# A minibinder against NADH dehydrogenase [ubiquinone] 1 alpha subcomplex subunit 2

Target sequence: MAAAAASRGVGAKLGLREIRIHLCQRSPGSQGVRDFIEKRYVELKKANPDLPILIRECSDVQPKLWARYAFGQETNVPLNNFSADQVTRALENVLSGKA

Starting binder: GEEEHEAELMTGTIKRLLQKLAEEGKEEGMKEFYKQQIREIAENSLKMAVSEDPELSEEEIAEMKEIVERRVQEYQALIDQ

Here is the predicted structure of the unmutated complex.
């Protein structure tokens, strides 16, 4: 609860425009991403209501976190075999600008 | 067909998230927040599917939009029960 509130709003100040999360429907390597979405997504959206967080679940993709910034710049963070907590920290790093 | 489009738009994790949002919205306050999240998640699934497949016809996109709208209304209606 407190961790999600601490990440509120910082991404908007860094020019962050959207986050995209890619994951596989079935692979063990995406299990942490699936768990994160089911358990933590709503809390994160409540803390960042104006930031689009898009989810793409496909059968043959590697799990990744994509961040899009001003001027079309993008970065990505691989999420293979991350736990839900590690996925949360990766998102918090992007939101805080430390990625 | 419609079943292929629905499976692509309403994937396993997205479907479970939408179901959870409807259940939480029914039990908790802030019903408008949960309704907005249901619409946003489903519409974003459509946005990503369309952006990734430039071969989709306008007719196919219209069918996909109808699927999204129908499912959004179904999940939102559960909140009001």
């Amino acid at each position: 609860m407190a961790a999600a509130a601490a990440s509120r709003g910082v991404g908007a100040k860094l020019g962050l425009r959207e986050i995209r999360i890619h994951l596989c429907q079935r692979s063990p390597g995406s299990q942490g991403v699936r768990d994160f979405i089911e358990k933590r997504y709503v809390e994160l959206k409540k803390a960042n209501p104006d930031l689009p967080i898009l989810i793409r679940e496909c059968s043959d993709v590697q799990p990744k976190l994509w961040a899009r910034y001003a001027f079309g710049q993008e970065t990505n963070v691989p999420l293979n075999n991350f736990s839900a907590d590690q996925v949360t920290r990766a998102l918090e790093n992007v939101l805080s600008g430390k990625a | 067909g419609e079943e292929e489009h629905e499976a692509e738009l309403m994937t396993g994790t997205i479907k479970r998230l939408l179901q959870k949002l409807a259940e939480e919205g029914k039990e908790e306050g802030m019903k408008e927040f949960y309704k907005q999240q249901i619409r946003e998640i489903a519409e974003n699934s459509l946005k990503m599917a369309v952006s990734e497949d430039p071969e989709l016809s306008e007719e196919e996109i219209a069918e996909m939009k109808e699927i999204v709208e129908r499912r959004v209304q179904e999940y939102q209606a559960l909140i009001d029960q």

All structures and effects on binding were predicted by computer, not measured.

## The binder's third helix

For the first mutant, with valine in place of Ala49 in the binder's third helix, predicted binding to the target was higher than for the starting design. Both side chains only grazed the target's Arg56, so local contacts did not explain the gain. Elsewhere, binder Lys47 settled against target Leu54, and binder Glu52 gained a hydrogen bond to target His22. Val49 was carried forward.

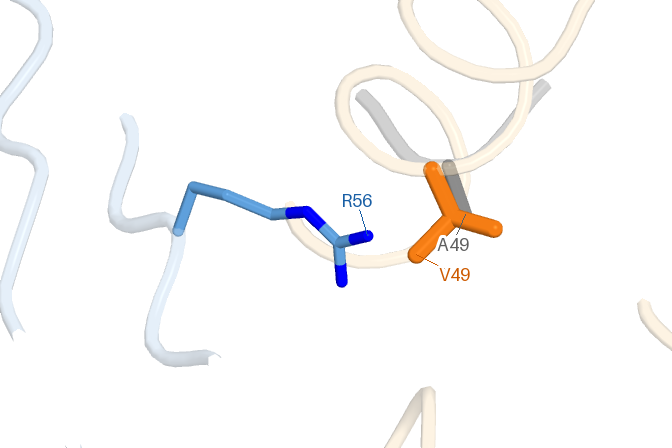
Valine in place of Ala49 beside target Arg56, with the old side chain gray, the new one orange and the target blue. Here and below, any dashes link polar atoms that lie close in one sampled model; the discussion ignores those that don't recur across predictions.

Arginine in place of Glu40, in the same helix, had an unfavorable predicted effect on binding. The glutamate had formed a salt bridge with the target's Lys45, whereas arginine put a positive charge beside that lysine, probably turning attraction into repulsion. Contacts with target Leu54, Arg20 and His22 were also lost, and Glu40 stayed.

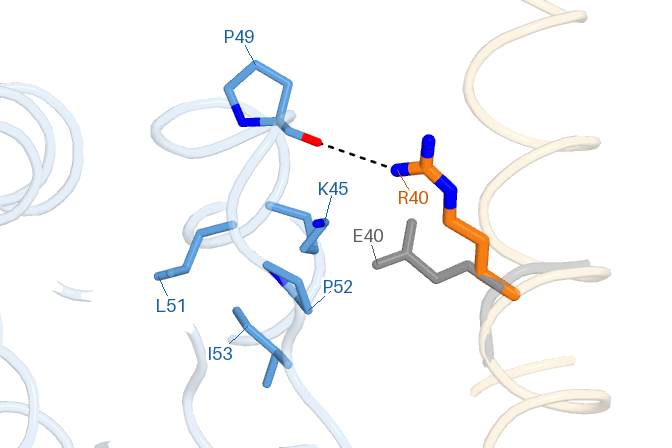
Arginine in place of Glu40, with target Lys45, Pro52 and Ile53.

Glutamine in place of Phe33 was predicted to be detrimental to binding, relative to the best design so far. The phenylalanine ring had rested against the target's Lys45 and Lys46, but glutamine only brushed Lys46. Lysine carries its charge on a long hydrocarbon stem, which probably suited a broad ring better than a polar amide. The swap was dropped.

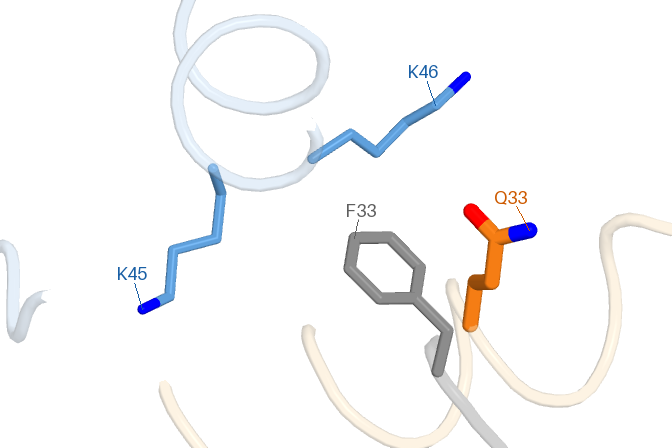
Glutamine in place of Phe33, with target Lys45 and Lys46.

For proline in place of Asn44, predicted binding was much lower. The asparagine had lain against the target's Leu54, and the mutant could not be placed on the target with confidence. Proline lacks the backbone hydrogen that helical bonding requires, so it may have distorted the third helix. Asn44 was retained.

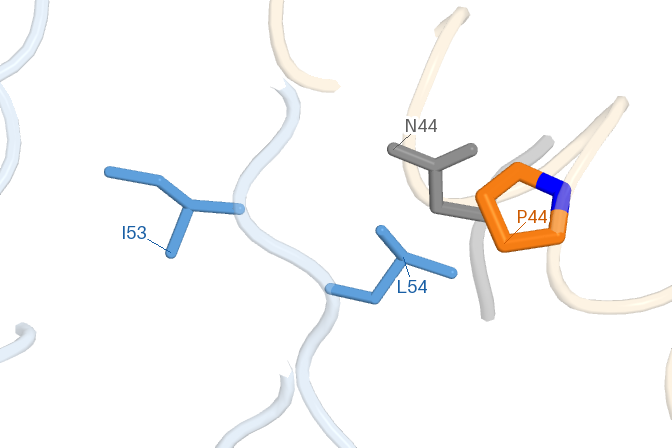
Proline in place of Asn44, laid onto the earlier design's pose, with target Ile53 and Leu54.

## The start of the second helix and the target's lysine patch

The mutant with aspartate in place of Thr13 and serine in place of Phe33 had a strongly unfavorable predicted effect, and no reliable bound structure emerged. In the binder's second helix, Thr13 had touched target Ile37 and hydrogen-bonded to target Glu57. Aspartate may have been repelled by that glutamate, while serine removed the ring that covered the target's lysines. Their effects could not be separated, and neither swap was kept.

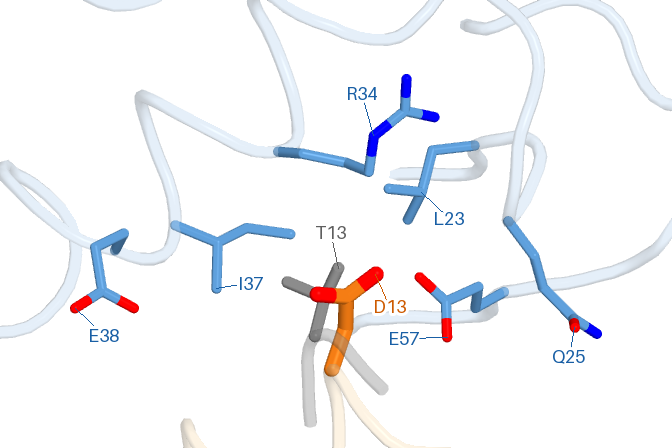
Aspartate in place of Thr13, with target Arg34, Ile37, Glu38 and Glu57.

Proline in place of Gly12 was expected to benefit binding, relative to the best design so far. Glycine had hardly reached the target's Glu57, whereas the proline ring sat against target Gln25. This position began the second helix, where proline's missing backbone hydrogen costs little and its rigidity may have helped. Binder Glu52 lost its hydrogen bond to target His22, suggesting that this bond was dispensable. Pro12 was carried forward.

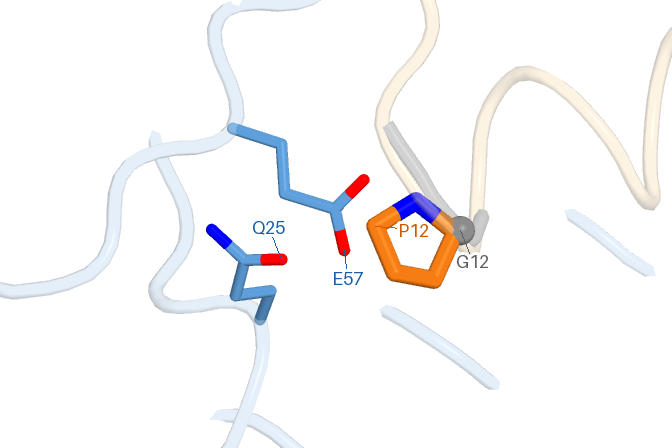
Proline in place of Gly12, with target Gln25 and Glu57.

For tyrosine in place of Pro12, computed binding was lower. Despite its size, tyrosine only skimmed the target's Gln25 and Glu57. The compact proline apparently fitted against Gln25 better, and it remained in the design.

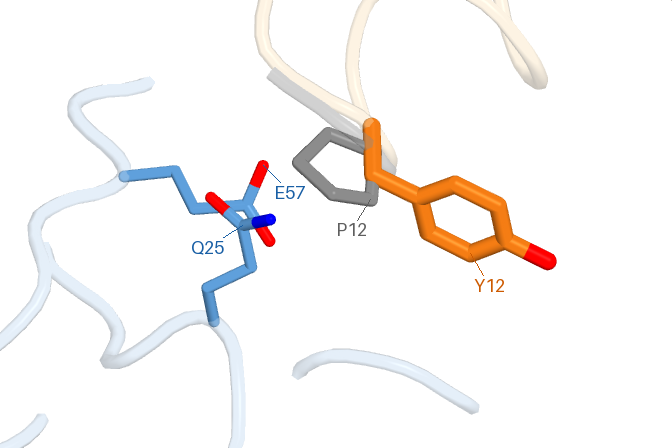
Tyrosine in place of Pro12, with target Gln25 and Glu57.

Tryptophan in place of Phe33 had a favorable predicted effect on binding. The larger ring system preserved the contacts with target Lys45 and Lys46 and also reached target Val42. Together with the glutamine mutant, this suggested that the patch rewarded a wide, mostly nonpolar surface. Trp33 joined Val49 and Pro12 in the best design so far.

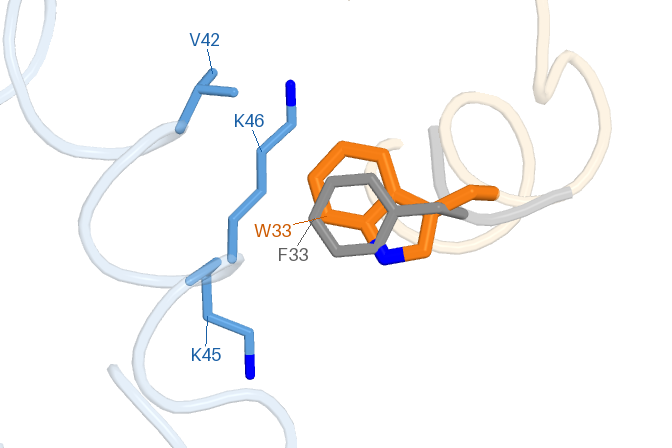
Tryptophan in place of Phe33, with target Val42, Lys45 and Lys46.

## The middle of the interface and its flanks

Valine in place of Ile41, in the third helix, was predicted to be highly detrimental relative to the best design so far. Isoleucine had leaned on the target's Tyr41. With valine, shorter by one carbon, the binder took a different pose in which this position met target Glu18 and Leu54. The loss therefore probably reflected a rearranged interface as well as a smaller side chain. Ile41 stayed.

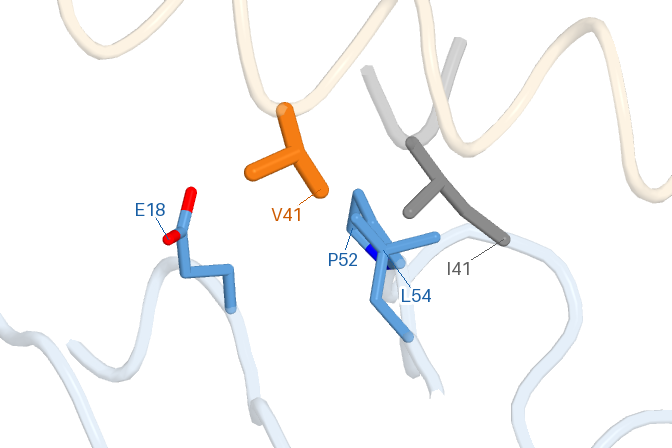
Valine in place of Ile41, with the old binder laid onto the new pose near target Glu18, Pro52 and Leu54.

For lysine in place of Arg16, in the second helix, predicted binding held about steady. Arginine had lain along the target's Glu38 and formed a salt bridge with it, while lysine made only glancing contact. The bridge thus seemed unnecessary, perhaps because a flexible positive side chain nearby was enough. With no clear gain, Arg16 was kept.

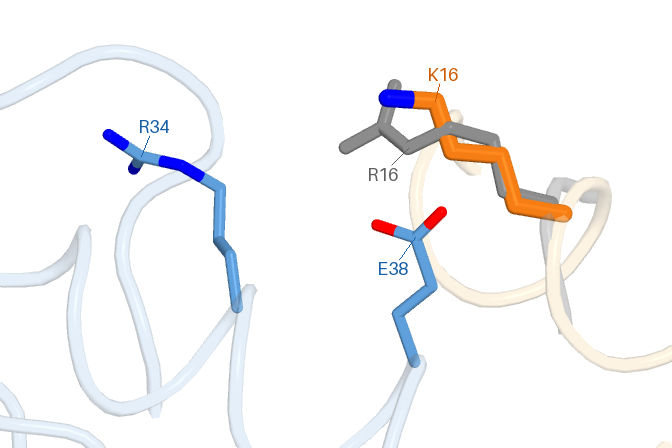
Lysine in place of Arg16, with target Arg34 and Glu38.

Glutamate in place of Met48, in the third helix, had an unfavorable computed effect. Methionine had spread across the target's strands, touching Arg20, His22, Leu54 and Arg56, and glutamate held on to only Leu54 and Arg56. Although the arginines might seem to invite an acid, no salt bridge formed. The site appeared to prefer a flexible nonpolar side chain, and Met48 remained.

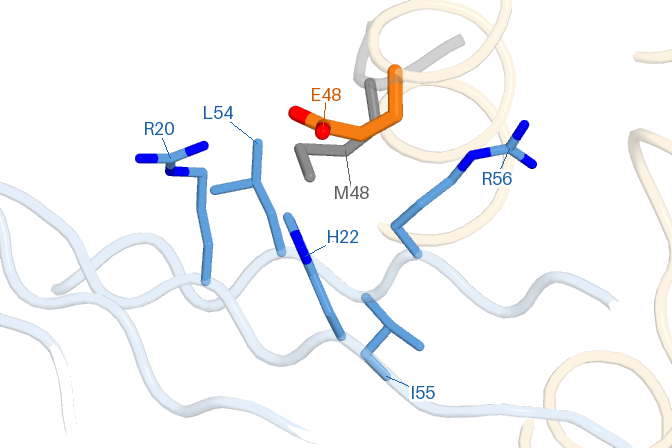
Glutamate in place of Met48, with target Arg20, His22, Leu54 and Arg56.

Tyrosine in place of Arg16 was expected to be very detrimental to binding, compared with the best design so far. It still touched the target's Glu38 but made no salt bridge. Lysine had given up that bridge without penalty, so the likelier causes were the missing charge or the bulky ring. Binder Pro12 also lost contact with target Gln25, and binder Trp33 with target Val42, hinting at a wider disturbance. The swap was dropped.

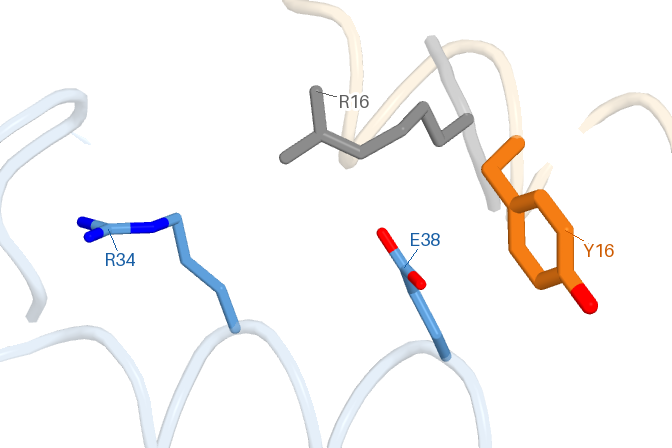
Tyrosine in place of Arg16, with target Arg34 and Glu38.

For glutamate in place of Trp33 together with methionine in place of Ile41, predicted binding was far lower. Glutamate surrendered the ring's coverage of target Val42, Lys45 and Lys46, scarcely meeting Lys46 despite their opposite charges. Methionine kept target Tyr41 and reached target Ile55, while binder Leu17 parted from target Ile37. Losing the ring was a plausible cause, but the pairing left that uncertain. Neither swap was kept.

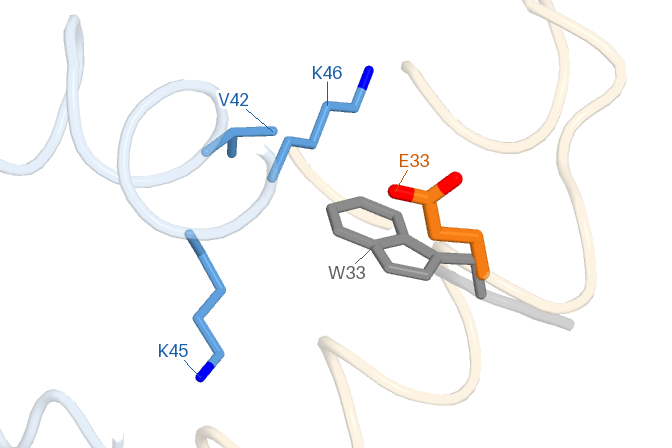
Glutamate in place of Trp33, with target Val42, Lys45 and Lys46.

Combining tyrosine in place of Pro12 with phenylalanine in place of Ile14 had a strongly unfavorable predicted effect. Tyrosine again made only faint contacts. Phenylalanine preserved a backbone hydrogen bond to target Glu57 but lost isoleucine's fit against target Ile55. Binder Trp33 also slipped off target Val42, and new contacts elsewhere did not compensate. Tyrosine alone had cost less in an earlier design, so phenylalanine may have added to the harm. Both swaps were discarded.

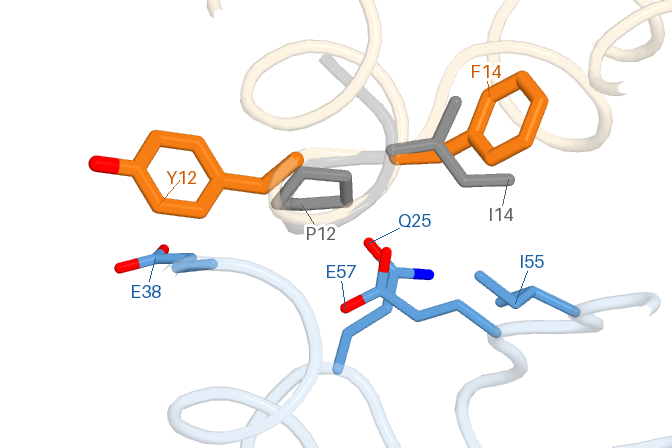
Tyrosine in place of Pro12 and phenylalanine in place of Ile14, with target Gln25, Ile55 and Glu57.

## The charged edge of the target's strands

Isoleucine in place of Leu21, along with glutamate in place of Ser51, was predicted to benefit binding relative to the best design so far. In the second helix, isoleucine rested on target Val42 as leucine had. In the third, serine had made no lasting contact, whereas glutamate formed a salt bridge with target Arg20. Binder Met48 also reached target Ile55, although binder Lys47 now lay near the similarly charged Arg20. The bridge offered an explanation, but neither swap was tested alone. Both were carried forward.

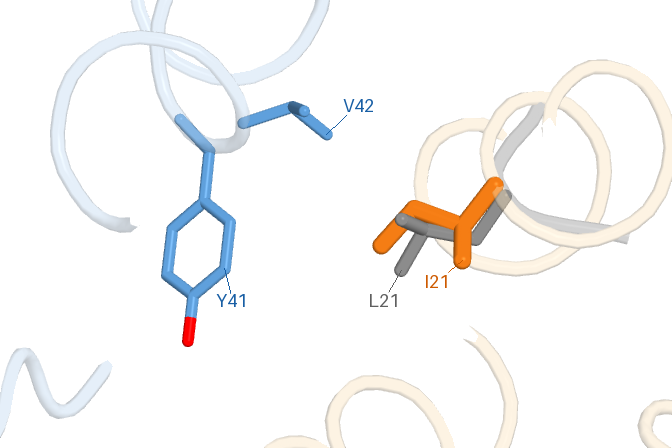
Isoleucine in place of Leu21, with target Tyr41 and Val42.

For arginine in place of Glu51, predicted binding was roughly unchanged. Arginine traded the bridge to target Arg20 for one to target Glu18, while coming close to the target's positive Arg20 and Arg68. This edge offered partners of both signs, which may be why it tolerated a charge reversal. Glu51 stayed.

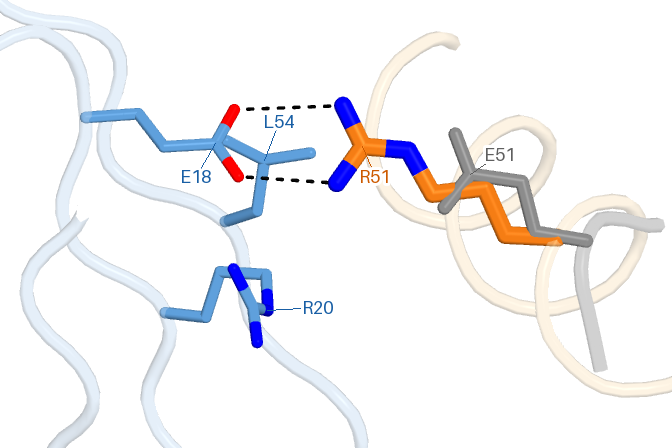
Arginine in place of Glu51, with target Glu18, Arg20 and Leu54.

Valine in place of Ile41 with aspartate in place of Glu52 had an approximately neutral predicted effect. Aspartate kept the salt bridge to target Arg56 but no longer lay against it. Binder Lys20 gained a hydrogen bond to the backbone of target Lys39, and binder Thr13 lost touch with target Arg34. This time valine stayed on target Tyr41, so its earlier cost seemed to depend on the surrounding sequence, though the contacts did not show why. Neither swap was adopted.

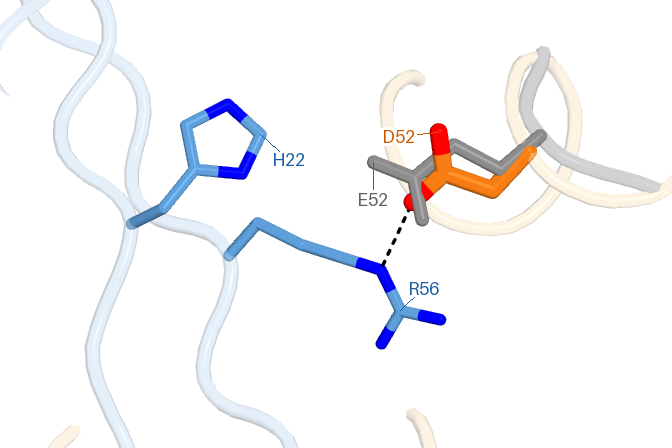
Aspartate in place of Glu52, with target His22 and Arg56.

## The interface as a whole

The best design overall carried Pro12, Ile21, Trp33, Val49 and Glu51, and its predicted binding was far better than that of the starting design.

Final binder: GEEEHEAELMTPTIKRLLQKIAEEGKEEGMKEWYKQQIREIAENSLKMVVEEDPELSEEEIAEMKEIVERRVQEYQALIDQ

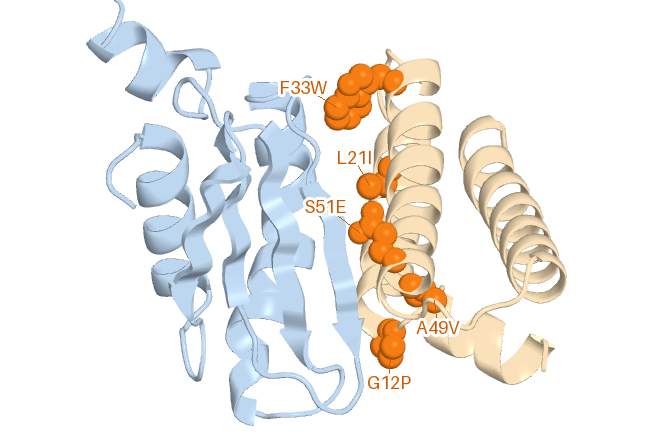
The final complex, with the target pale blue, the binder pale orange and the side chains that differ from the start as orange spheres.

The predictions favored a binder whose second and third helices laid nonpolar side chains across the target. Binder position 33 did best with a large aromatic ring over target Val42, Lys45 and Lys46, and position 48 with methionine across the strands. Binder Ile14 met target Ile55, binder Leu17 and Ile41 met target Tyr41, and binder Ile21 met target Val42. At the start of the second helix, the favored design set proline against target Gln25, followed by a threonine hydrogen-bonded to target Glu57.

Around these contacts, the predictions favored complementary charges: acids at binder positions 40 and 52 facing target Lys45 and Arg56, and arginine or lysine at position 16 near target Glu38. Position 51 accepted either charge. They disfavored proline within the third helix, a positive charge facing target Lys45, tyrosine at binder positions 12 and 16, and polar replacements at 33 and 48. Shortening binder Ile41 was a risk, tolerated in one setting and very costly in another.